# Substitutions in a nanobody against a ribonuclease P protein

The starting design was a nanobody (VHH) modelled against the protein component of ribonuclease P from a Poribacteria bacterium. Every structure and binding outcome described here was computed, and none was measured.

Target sequence: MQFQTLRRRWQFERVYKEGKKFWNEVFVIYVLPNGLNENRLGIAVTKKLGKAVKRNRVKRLIRESFRLLKDKLEEGYDIVVVGRAPAITMKCQQTQAAMLDLFKRARLLKEEPDDG

Starting design: EVQLVESGGGVVQPGRSLRLSCAASGFTFSDYDMHWVRQAPGKGLEWIGNIDEFGQTAYNPSLKSLVTISRDDSTNTLYLQMNSLRAEDTAIYYCARGLGYFLDDDNIIYFADSWGKGTLVTVSS

The two are predicted to dock like this:
Amino acid sequence: MQFQTLRRRWQFERVYKEGKKFWNEVFVIYVLPNGLNENRLGIAVTKKLGKAVKRNRVKRLIRESFRLLKDKLEEGYDIVVVGRAPAITMKCQQTQAAMLDLFKRARLLKEEPDDG
Amino acid sequence: EVQLVESGGGVVQPGRSLRLSCAASGFTFSDYDMHWVRQAPGKGLEWIGNIDEFGQTAYNPSLKSLVTISRDDSTNTLYLQMNSLRAEDTAIYYCARGLGYFLDDDNIIYFADSWGKGTLVTVSS
């Protein structure tokens, strides 16, 4: 099964309530173990970012950045990504770097095996 | 434990201003969106507005000209400034720690995981 999206109110509520929060100037993320063998992505982009065109651009940047990073991630997490205003004017390389920063701080990146 | 304690309520004459405070403890205040919500007698909850961890505010459009939300992260305190108070502003005013949101079409649903007990504001001549 490929990575899925979170679309239901209760899925977002659970991740917000039980998950851990990390943020930088570009994104906020919430991360919750889901007990599955895959990651699921939820995207939140408010009217504060502007008109629909700008919001849709940020959603696309989040989805594409996640797609490019997904093979580096530990599996089994529900992840909600909230877009912030600086993302509106960024390109995918910039948003990918910002997202990677948060995945590192959230310890979602696959680690090298221990020898022990 | 998370604690939110509202203060500053009381009886006030119409046309006057009032500032409410919400003292927060038990969590890193600066990391959270904070909300003000009110409940008039016999009515449901009415969202007043919020302020995010970056200081940006959003308001209920019907109240936008009457209220200002601010925060002081150095004292862990949330504020609600209300101006030109009217009898219909009589309500219990609550602060709440924001948890995140969900978009249903163009409707925003905010979640909160902690609430204060509220402070009563009565606007009466």
């Amino acid at each position: 099964m490929q990575f899925q999206t979170l679309r239901r109110r209760w899925q977002f509520e659970r991740v917000y309530k039980e998950g851990k929060k990390f943020w930088n100037e570009v994104f906020v993320i919430y991360v919750l173990p889901n007990g599955l063998n895959e990651n699921r992505l939820g995207i939140a982009v408010t009217k504060k970012l502007g008109k629909a065109v700008k919001r849709n651009r940020v959603k696309r940047l989040i989805r594409e950045s996640f797609r490019l990073l997904k093979d580096k991630l530990e599996e089994g997490y529900d992840i909600v990504v909230v877009g912030r205003a600086p993302a509106i004017t960024m390109k995918c390389q910039q948003t990918q770097a910002a997202m990677l920063d948060l995945f590192k701080r959230a310890r979602l990146l696959k680690e090298e095996p221990d020898d022990g | 434990e998370v604690q939110l304690v509202e203060s500053g309520g009381g009886v006030v004459q119409p046309g006057r201003s009032l500032r409410l405070s919400c003292a927060a403890s038990g969590f890193t205040f600066s990391d959270y969106d904070m909300h003000w919500v009110r409940q008039a007698p016999g009515k449901g909850l009415e969202w007043i507005g919020n302020i995010d961890e970056f200081g940006q505010t959003a308001y209920n459009p019907s109240l936008k000209s009457l209220v200002t939300i601010s925060r002081d992260d150095s004292t862990n305190t949330l504020y609600l400034q209300m101006n030109s108070l009217r009898a219909e502003d009589t309500a219990i005013y609550y602060c709440a720690r924001g948890l995140g949101y969900f978009l249903d079409d163009d409707n925003i649903i905010y979640f909160a995981d902690s609430w204060g007990k509220g402070t009563l504001v009565t606007v009466s001549s």

Residues are numbered sequentially along each chain, without an antibody numbering scheme. The binder's CDR3 loop supplied much of the interface. Its L99, F102, I109 and F111 lay along the target stretch from R7 to K17, its Y101 reached target A44, T46 and V82, and its D106 made a backbone hydrogen bond to target K47.

In CDR2, D52 and E53 formed salt bridges with target K48 and K21, respectively, while F54 rested against target W23 and R84, and A58 against target K48. In CDR1, D31 made a backbone hydrogen bond to target K21.

## F to Y at position 111

Binder F111, which lay against the target's helical residues R9, E13 and Y16, was changed to Y. Relative to the starting design, the predicted affinity was lowered. The variant could not be placed reliably on the target, perhaps because the site had no room or partner for the added hydroxyl.

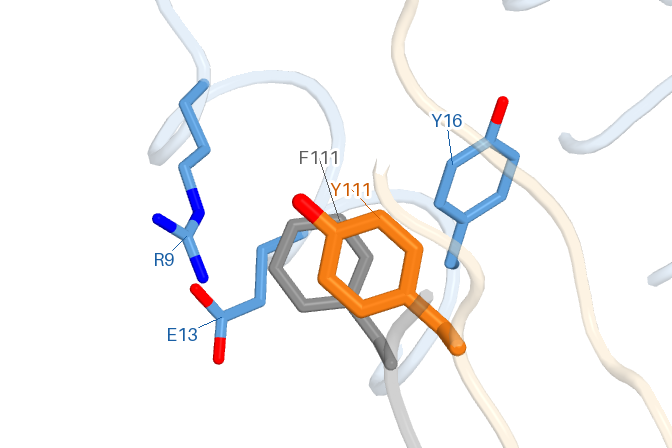
F to Y at position 111, with the old side chain in gray, the new one in orange, and target R9, E13 and Y16 in blue. Each close-up shows one of several predicted models, with close polar atoms joined by dashes; the text follows the consensus of the predictions, so the two can differ.

## Y to F at position 101

Binder Y101 made a backbone hydrogen bond to target Y16 and touched target A44, T46 and V82. When F was tried, modelled binding rose, and this variant became the running best. F101 kept those contacts and added target V45. This largely nonpolar patch probably suited a ring with no hydroxyl to strip of water.

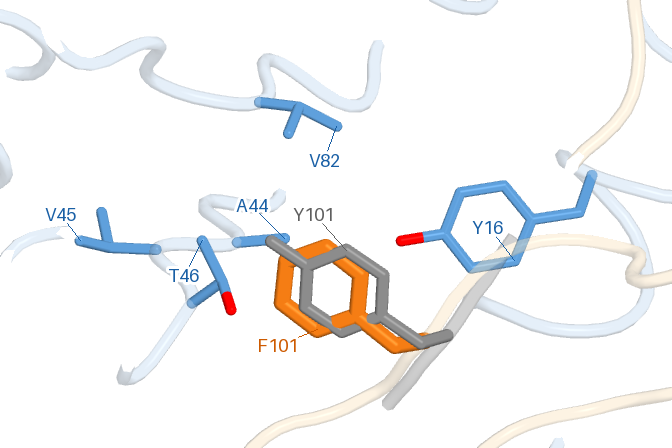
Y to F at position 101, beside target Y16, A44, V45, T46 and V82.

## N to Y at position 50 and I to D at position 109

Binder N50 only grazed target K48, while binder I109 leaned on target R9. The variant carrying Y50 and D109 was predicted to bind far worse. It had no dependable placement on the target. Either added bulk at position 50 or lost nonpolar packing at position 109 could have been responsible.

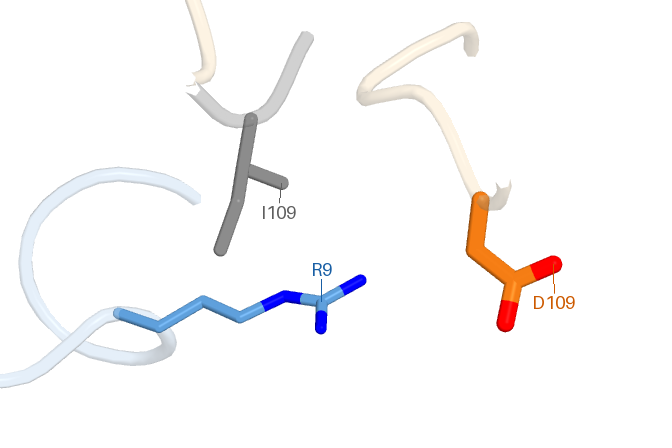
I to D at position 109 near target R9, with the variant superimposed on the earlier design's pose.

## F to E at position 54

In the running best, binder F54 rested on target R84. Substituting E was predicted to leave the binder holding the target less tightly. E54 found no lasting contact, despite carrying the charge opposite to arginine's. This suggested that the broad face of a ring mattered more here than a complementary charge.

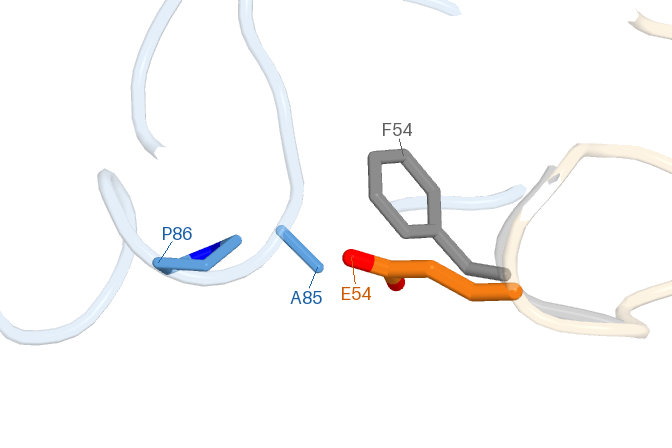
F to E at position 54 near target A85 and P86, with the old binder superimposed on the new pose.

## F to P at position 101

Binder F101, hydrogen-bonded to target Y16 and seated on target A44, V45, T46 and V82, was changed to P. The predicted affinity was about the same, and F101 was retained.

P101 kept the backbone bond and the contacts with target T46 and V82. Binder L103 now packed against target A44, V45 and T46, while binder D106 lost its bond to target K47. The leucine may have compensated by covering surface that the aromatic ring had vacated.

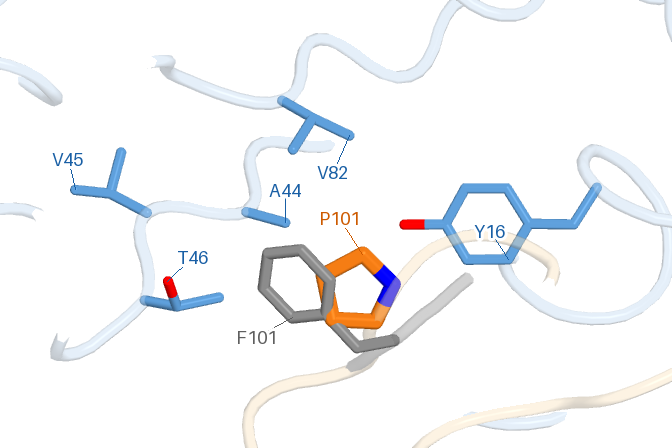
F to P at position 101, with target Y16, A44, V45, T46 and V82.

## G to V at position 100 and L to A at position 103

Binder G100 lightly touched target Y16, and binder L103 brushed target V45 and K47. With V100 and A103 together, modelled binding dropped sharply. No well-defined complex emerged. Glycine allows tight approaches and backbone angles that valine resists, so the loop may have been distorted, although shortening the leucine could also have contributed.

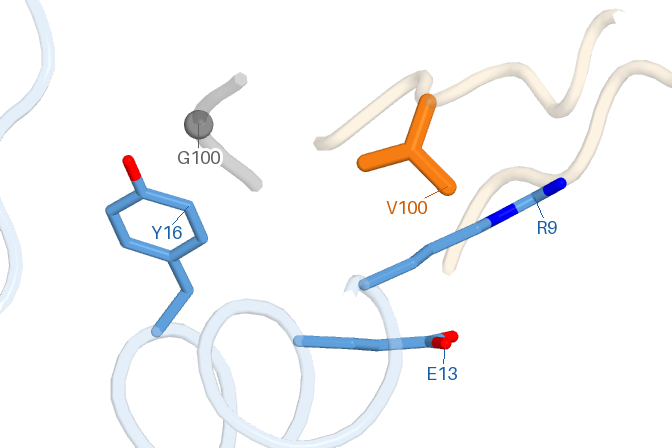
G to V at position 100 near target R9, E13 and Y16, with the variant overlaid on the earlier design's pose.

## E to F at position 53

Binder E53, paired with target K21 at the start, had no persistent contact in the running best. The F53 variant was predicted to bind better, and it was carried forward. Its ring settled against target W23 and V28, apparently replacing an idle charge with useful burial of nonpolar surface.

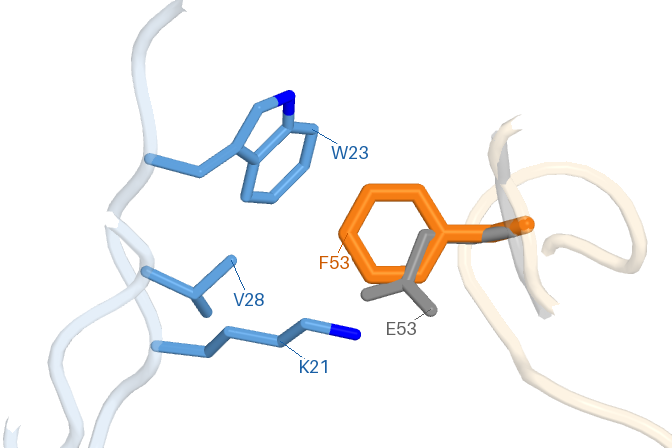
E to F at position 53, beside target K21, W23 and V28.

## F to N at position 102

Binder F102 sat among target R7, R8, R9 and F12. Substituting N was predicted to leave the binder far less tightly bound. The variant's position on the target became uncertain. A small polar amide probably could not replace a ring that spanned arginine side chains and an aromatic neighbour.

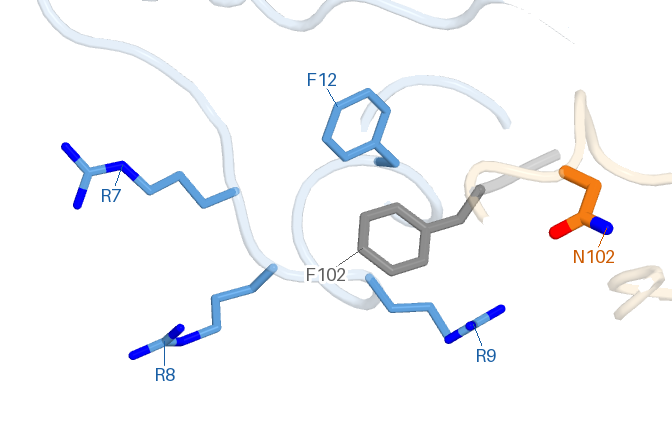
F to N at position 102, among target R7, R8, R9 and F12.

## F to Y at position 53 and D to E at position 106

Binder F53, lying on target W23 and V28, became Y, and binder D106, with its backbone bond to target K47, became E. Relative to the running best, the predicted affinity was greatly lowered.

Y53 kept its packing and added a contact and hydrogen bond with target R84, and binder L99 gained a backbone bond to target Y30. However, E106 only skimmed target K47 and R55, and binder F54 lost a contact with target V28. The losses may have outweighed the new bonds, but neither substitution was tested alone.

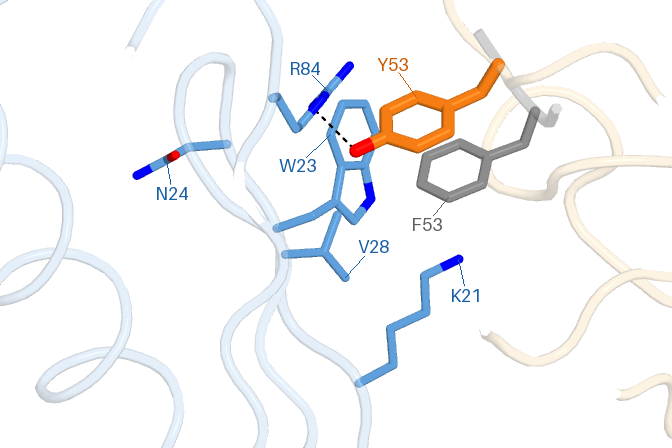
F to Y at position 53, with target K21, W23, N24, V28 and R84.

## F to Q at position 54 and L to I at position 103

Binder F54 contacted target V28 and R84, whereas binder L103 scarcely reached target V45 and K47. When Q54 and I103 were tried together, computed binding fell. Q54 retained only target R84, which binder F53 now touched as well, and I103 grazed target V45 and T46. Loss of the ring was a plausible cause, though the second substitution could not be excluded.

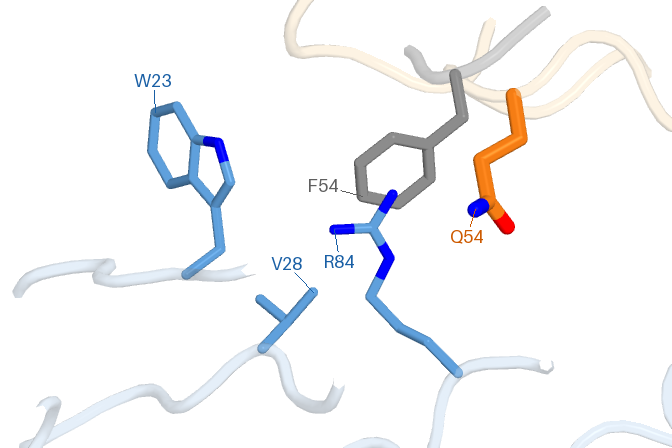
F to Q at position 54, beside target W23, V28 and R84.

## L to V at position 99

Binder L99 lay across target Y16 and K17. The V99 variant was expected to bind about equally well, and the running best kept L99. The shorter side chain touched only target K17, suggesting that reaching the tyrosine from this position was dispensable.

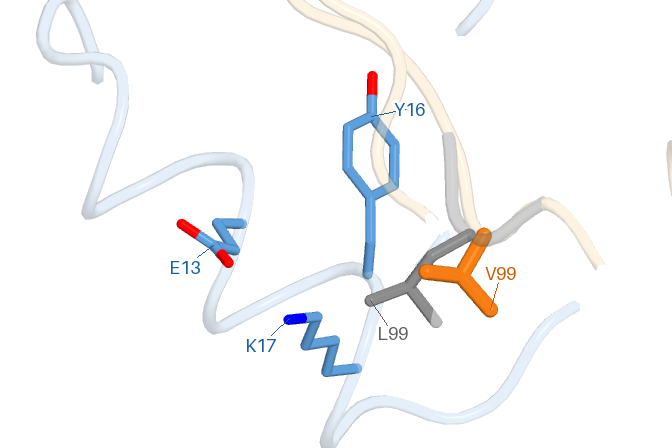
L to V at position 99, near target E13, Y16 and K17.

## F to R at position 53 and F to L at position 101

Binder F53 covered target W23 and V28, while binder F101 bonded to target Y16 and covered target A44, V45, T46 and V82. Substituting R53 and L101 was predicted to leave the binder far more weakly bound. No trustworthy arrangement of the complex was obtained. Removing two rings and adding positive charge near a basic surface could both have hurt, and the effects were not separable.

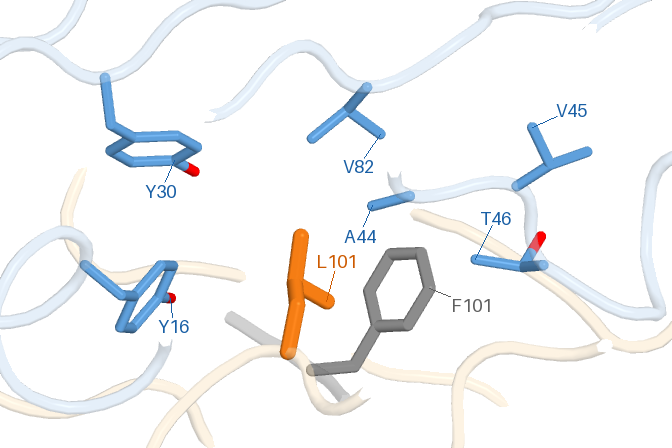
F to L at position 101, with target Y16, Y30, A44, V45, T46 and V82.

## I to L at position 109

Binder I109, which rested on target R9, was changed to its isomer L. The predicted affinity was lowered. L109 still touched target R9, while binder L99 lost contact with target Y16. Because the V99 variant had shed that contact without evident cost, the contacts did not readily explain this result.

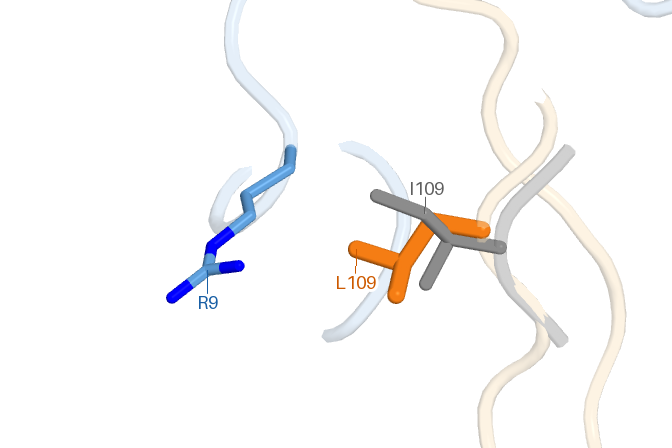
I to L at position 109, beside target R9.

## F to V at position 54

Binder F54 spanned target V28 and R84. When V was tried, binding dropped in the model. V54 made only a glancing contact with target R84. Nonpolar character alone seemed insufficient, and the E, Q and V variants were all consistent with a need for the ring's reach and flat surface.

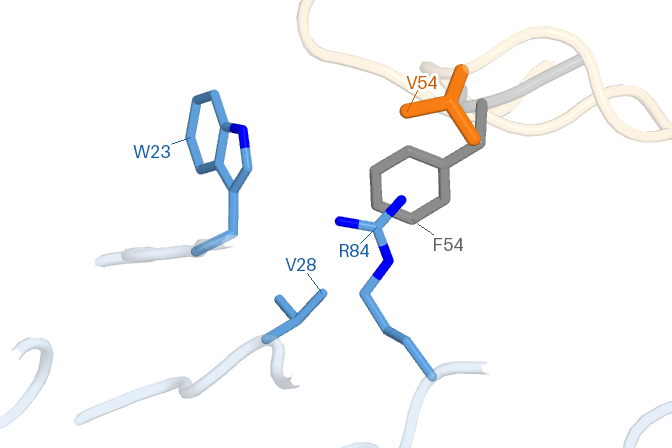
F to V at position 54, near target W23, V28 and R84.

## L to K at position 99

Binder L99 packed against target Y16 and K17. The K99 variant was expected to bind worse. It kept both contacts, and binder D106 even gained a salt bridge with target R55. Since the smaller, neutral V had been tolerated, the likely penalty was a positive charge beside target K17.

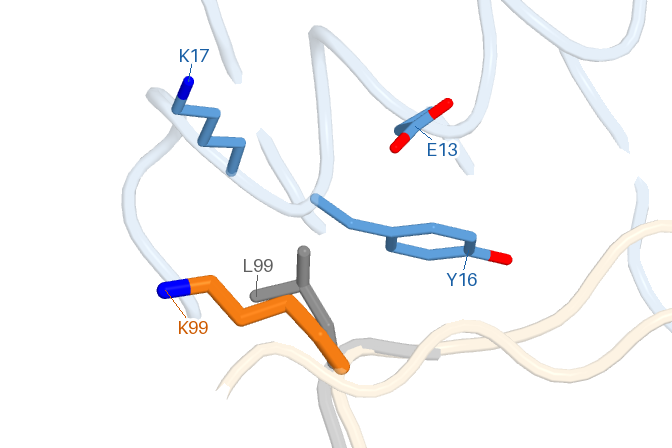
L to K at position 99, with target E13, Y16 and K17.

## D to E at position 31

Binder D31 made a backbone hydrogen bond to target K21. Substituting E was predicted to tighten binding, and the variant became the running best. E31 preserved the bond and also leaned on target W23. The extra methylene seemed to provide reach without altering the charge.

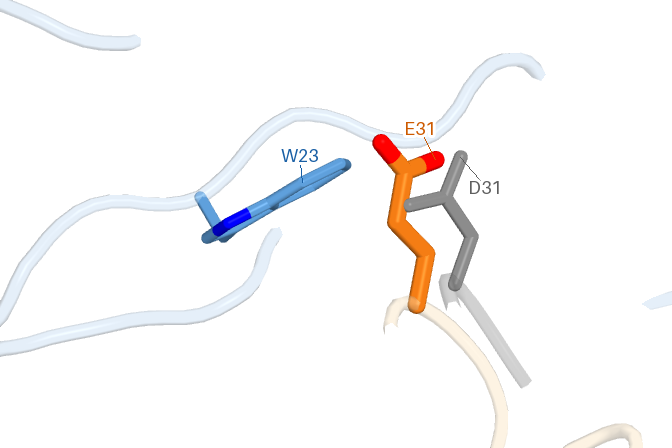
D to E at position 31, beside target W23.

## F to W at position 102

Binder F102, in contact with target R7, R8, R9 and F12, was changed to W. The predicted affinity was neither clearly raised nor lowered, so F102 stayed. W102 packed against target R8, R9 and F12 and hydrogen-bonded to the backbone of target R7. Set beside the N variant, this suggested that the site needed an aromatic surface but accepted more than one size.

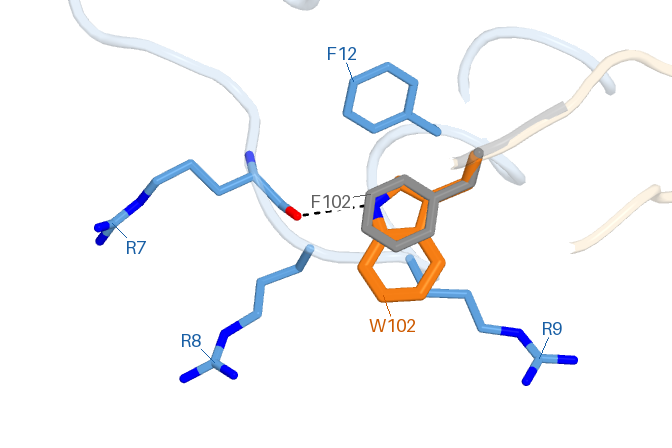
F to W at position 102, among target R7, R8, R9 and F12.

## Q to D at position 56 and L to E at position 103

Binder Q56 made a backbone hydrogen bond to target K48, and binder L103 just brushed target V45. With D56 and E103 together, modelled binding rose, and both were carried forward. D56 kept the backbone bond, while E103 formed a salt bridge with target K59. The new ion pair and the added negative charge near target K48 could each have helped, so the gain belonged to the two substitutions jointly.

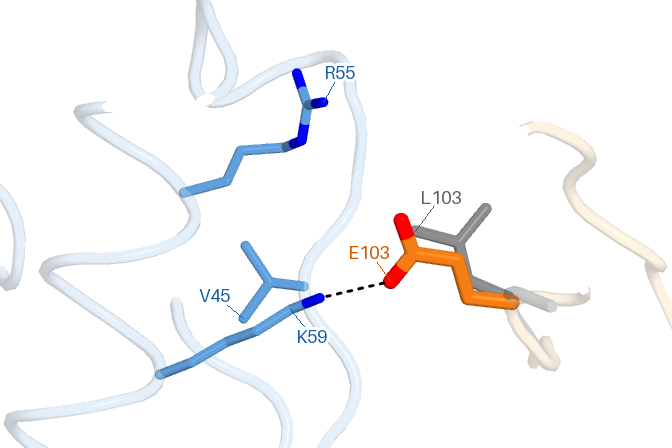
L to E at position 103, near target V45, R55 and K59.

## The resulting design

The best design overall combined D to E at position 31, E to F at position 53, Q to D at position 56, Y to F at position 101 and L to E at position 103. It was predicted to bind far better than the starting design, and its interface was modelled with confidence.

Final sequence: EVQLVESGGGVVQPGRSLRLSCAASGFTFSEYDMHWVRQAPGKGLEWIGNIDFFGDTAYNPSLKSLVTISRDDSTNTLYLQMNSLRAEDTAIYYCARGLGFFEDDDNIIYFADSWGKGTLVTVSS

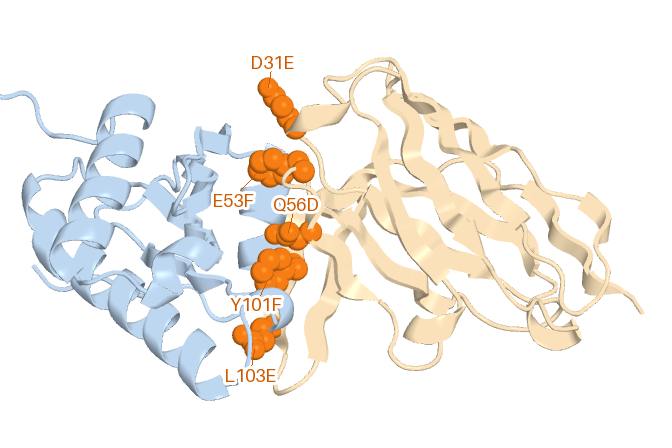
The whole final complex, with the target in pale blue, the binder in pale orange, and side chains that differ from the start as orange spheres.

## What this target wanted from a binder

The predictions favored aromatic rings on the target's nonpolar patches and arginine side chains. Binder F53 and F54 covered target W23 and V28, with F54 extending to target R84. Binder F101 occupied the patch around target V45 and V82, where P was also tolerated. Along the target stretch from R7 to K17, the preferred binder residues were F or W at 102, F at 111, I at 109, and L or V at 99.

Around this core, the predictions favored acidic residues near target lysines. Binder D52 and E103 formed salt bridges with target K48 and K59, while binder E31, D56 and D106 made backbone hydrogen bonds to target K21, K48 and K47. Acid was a poorer choice than F at binder positions 53 and 54.

The predictions disfavored a ring hydroxyl at binder position 101 or 111, a positive charge at 99, L at 109, and loss of the ring at 54 or 102. Binder N50, G100 and D106 were changed only in pairs that fared far worse in the model, which made keeping them the cautious choice.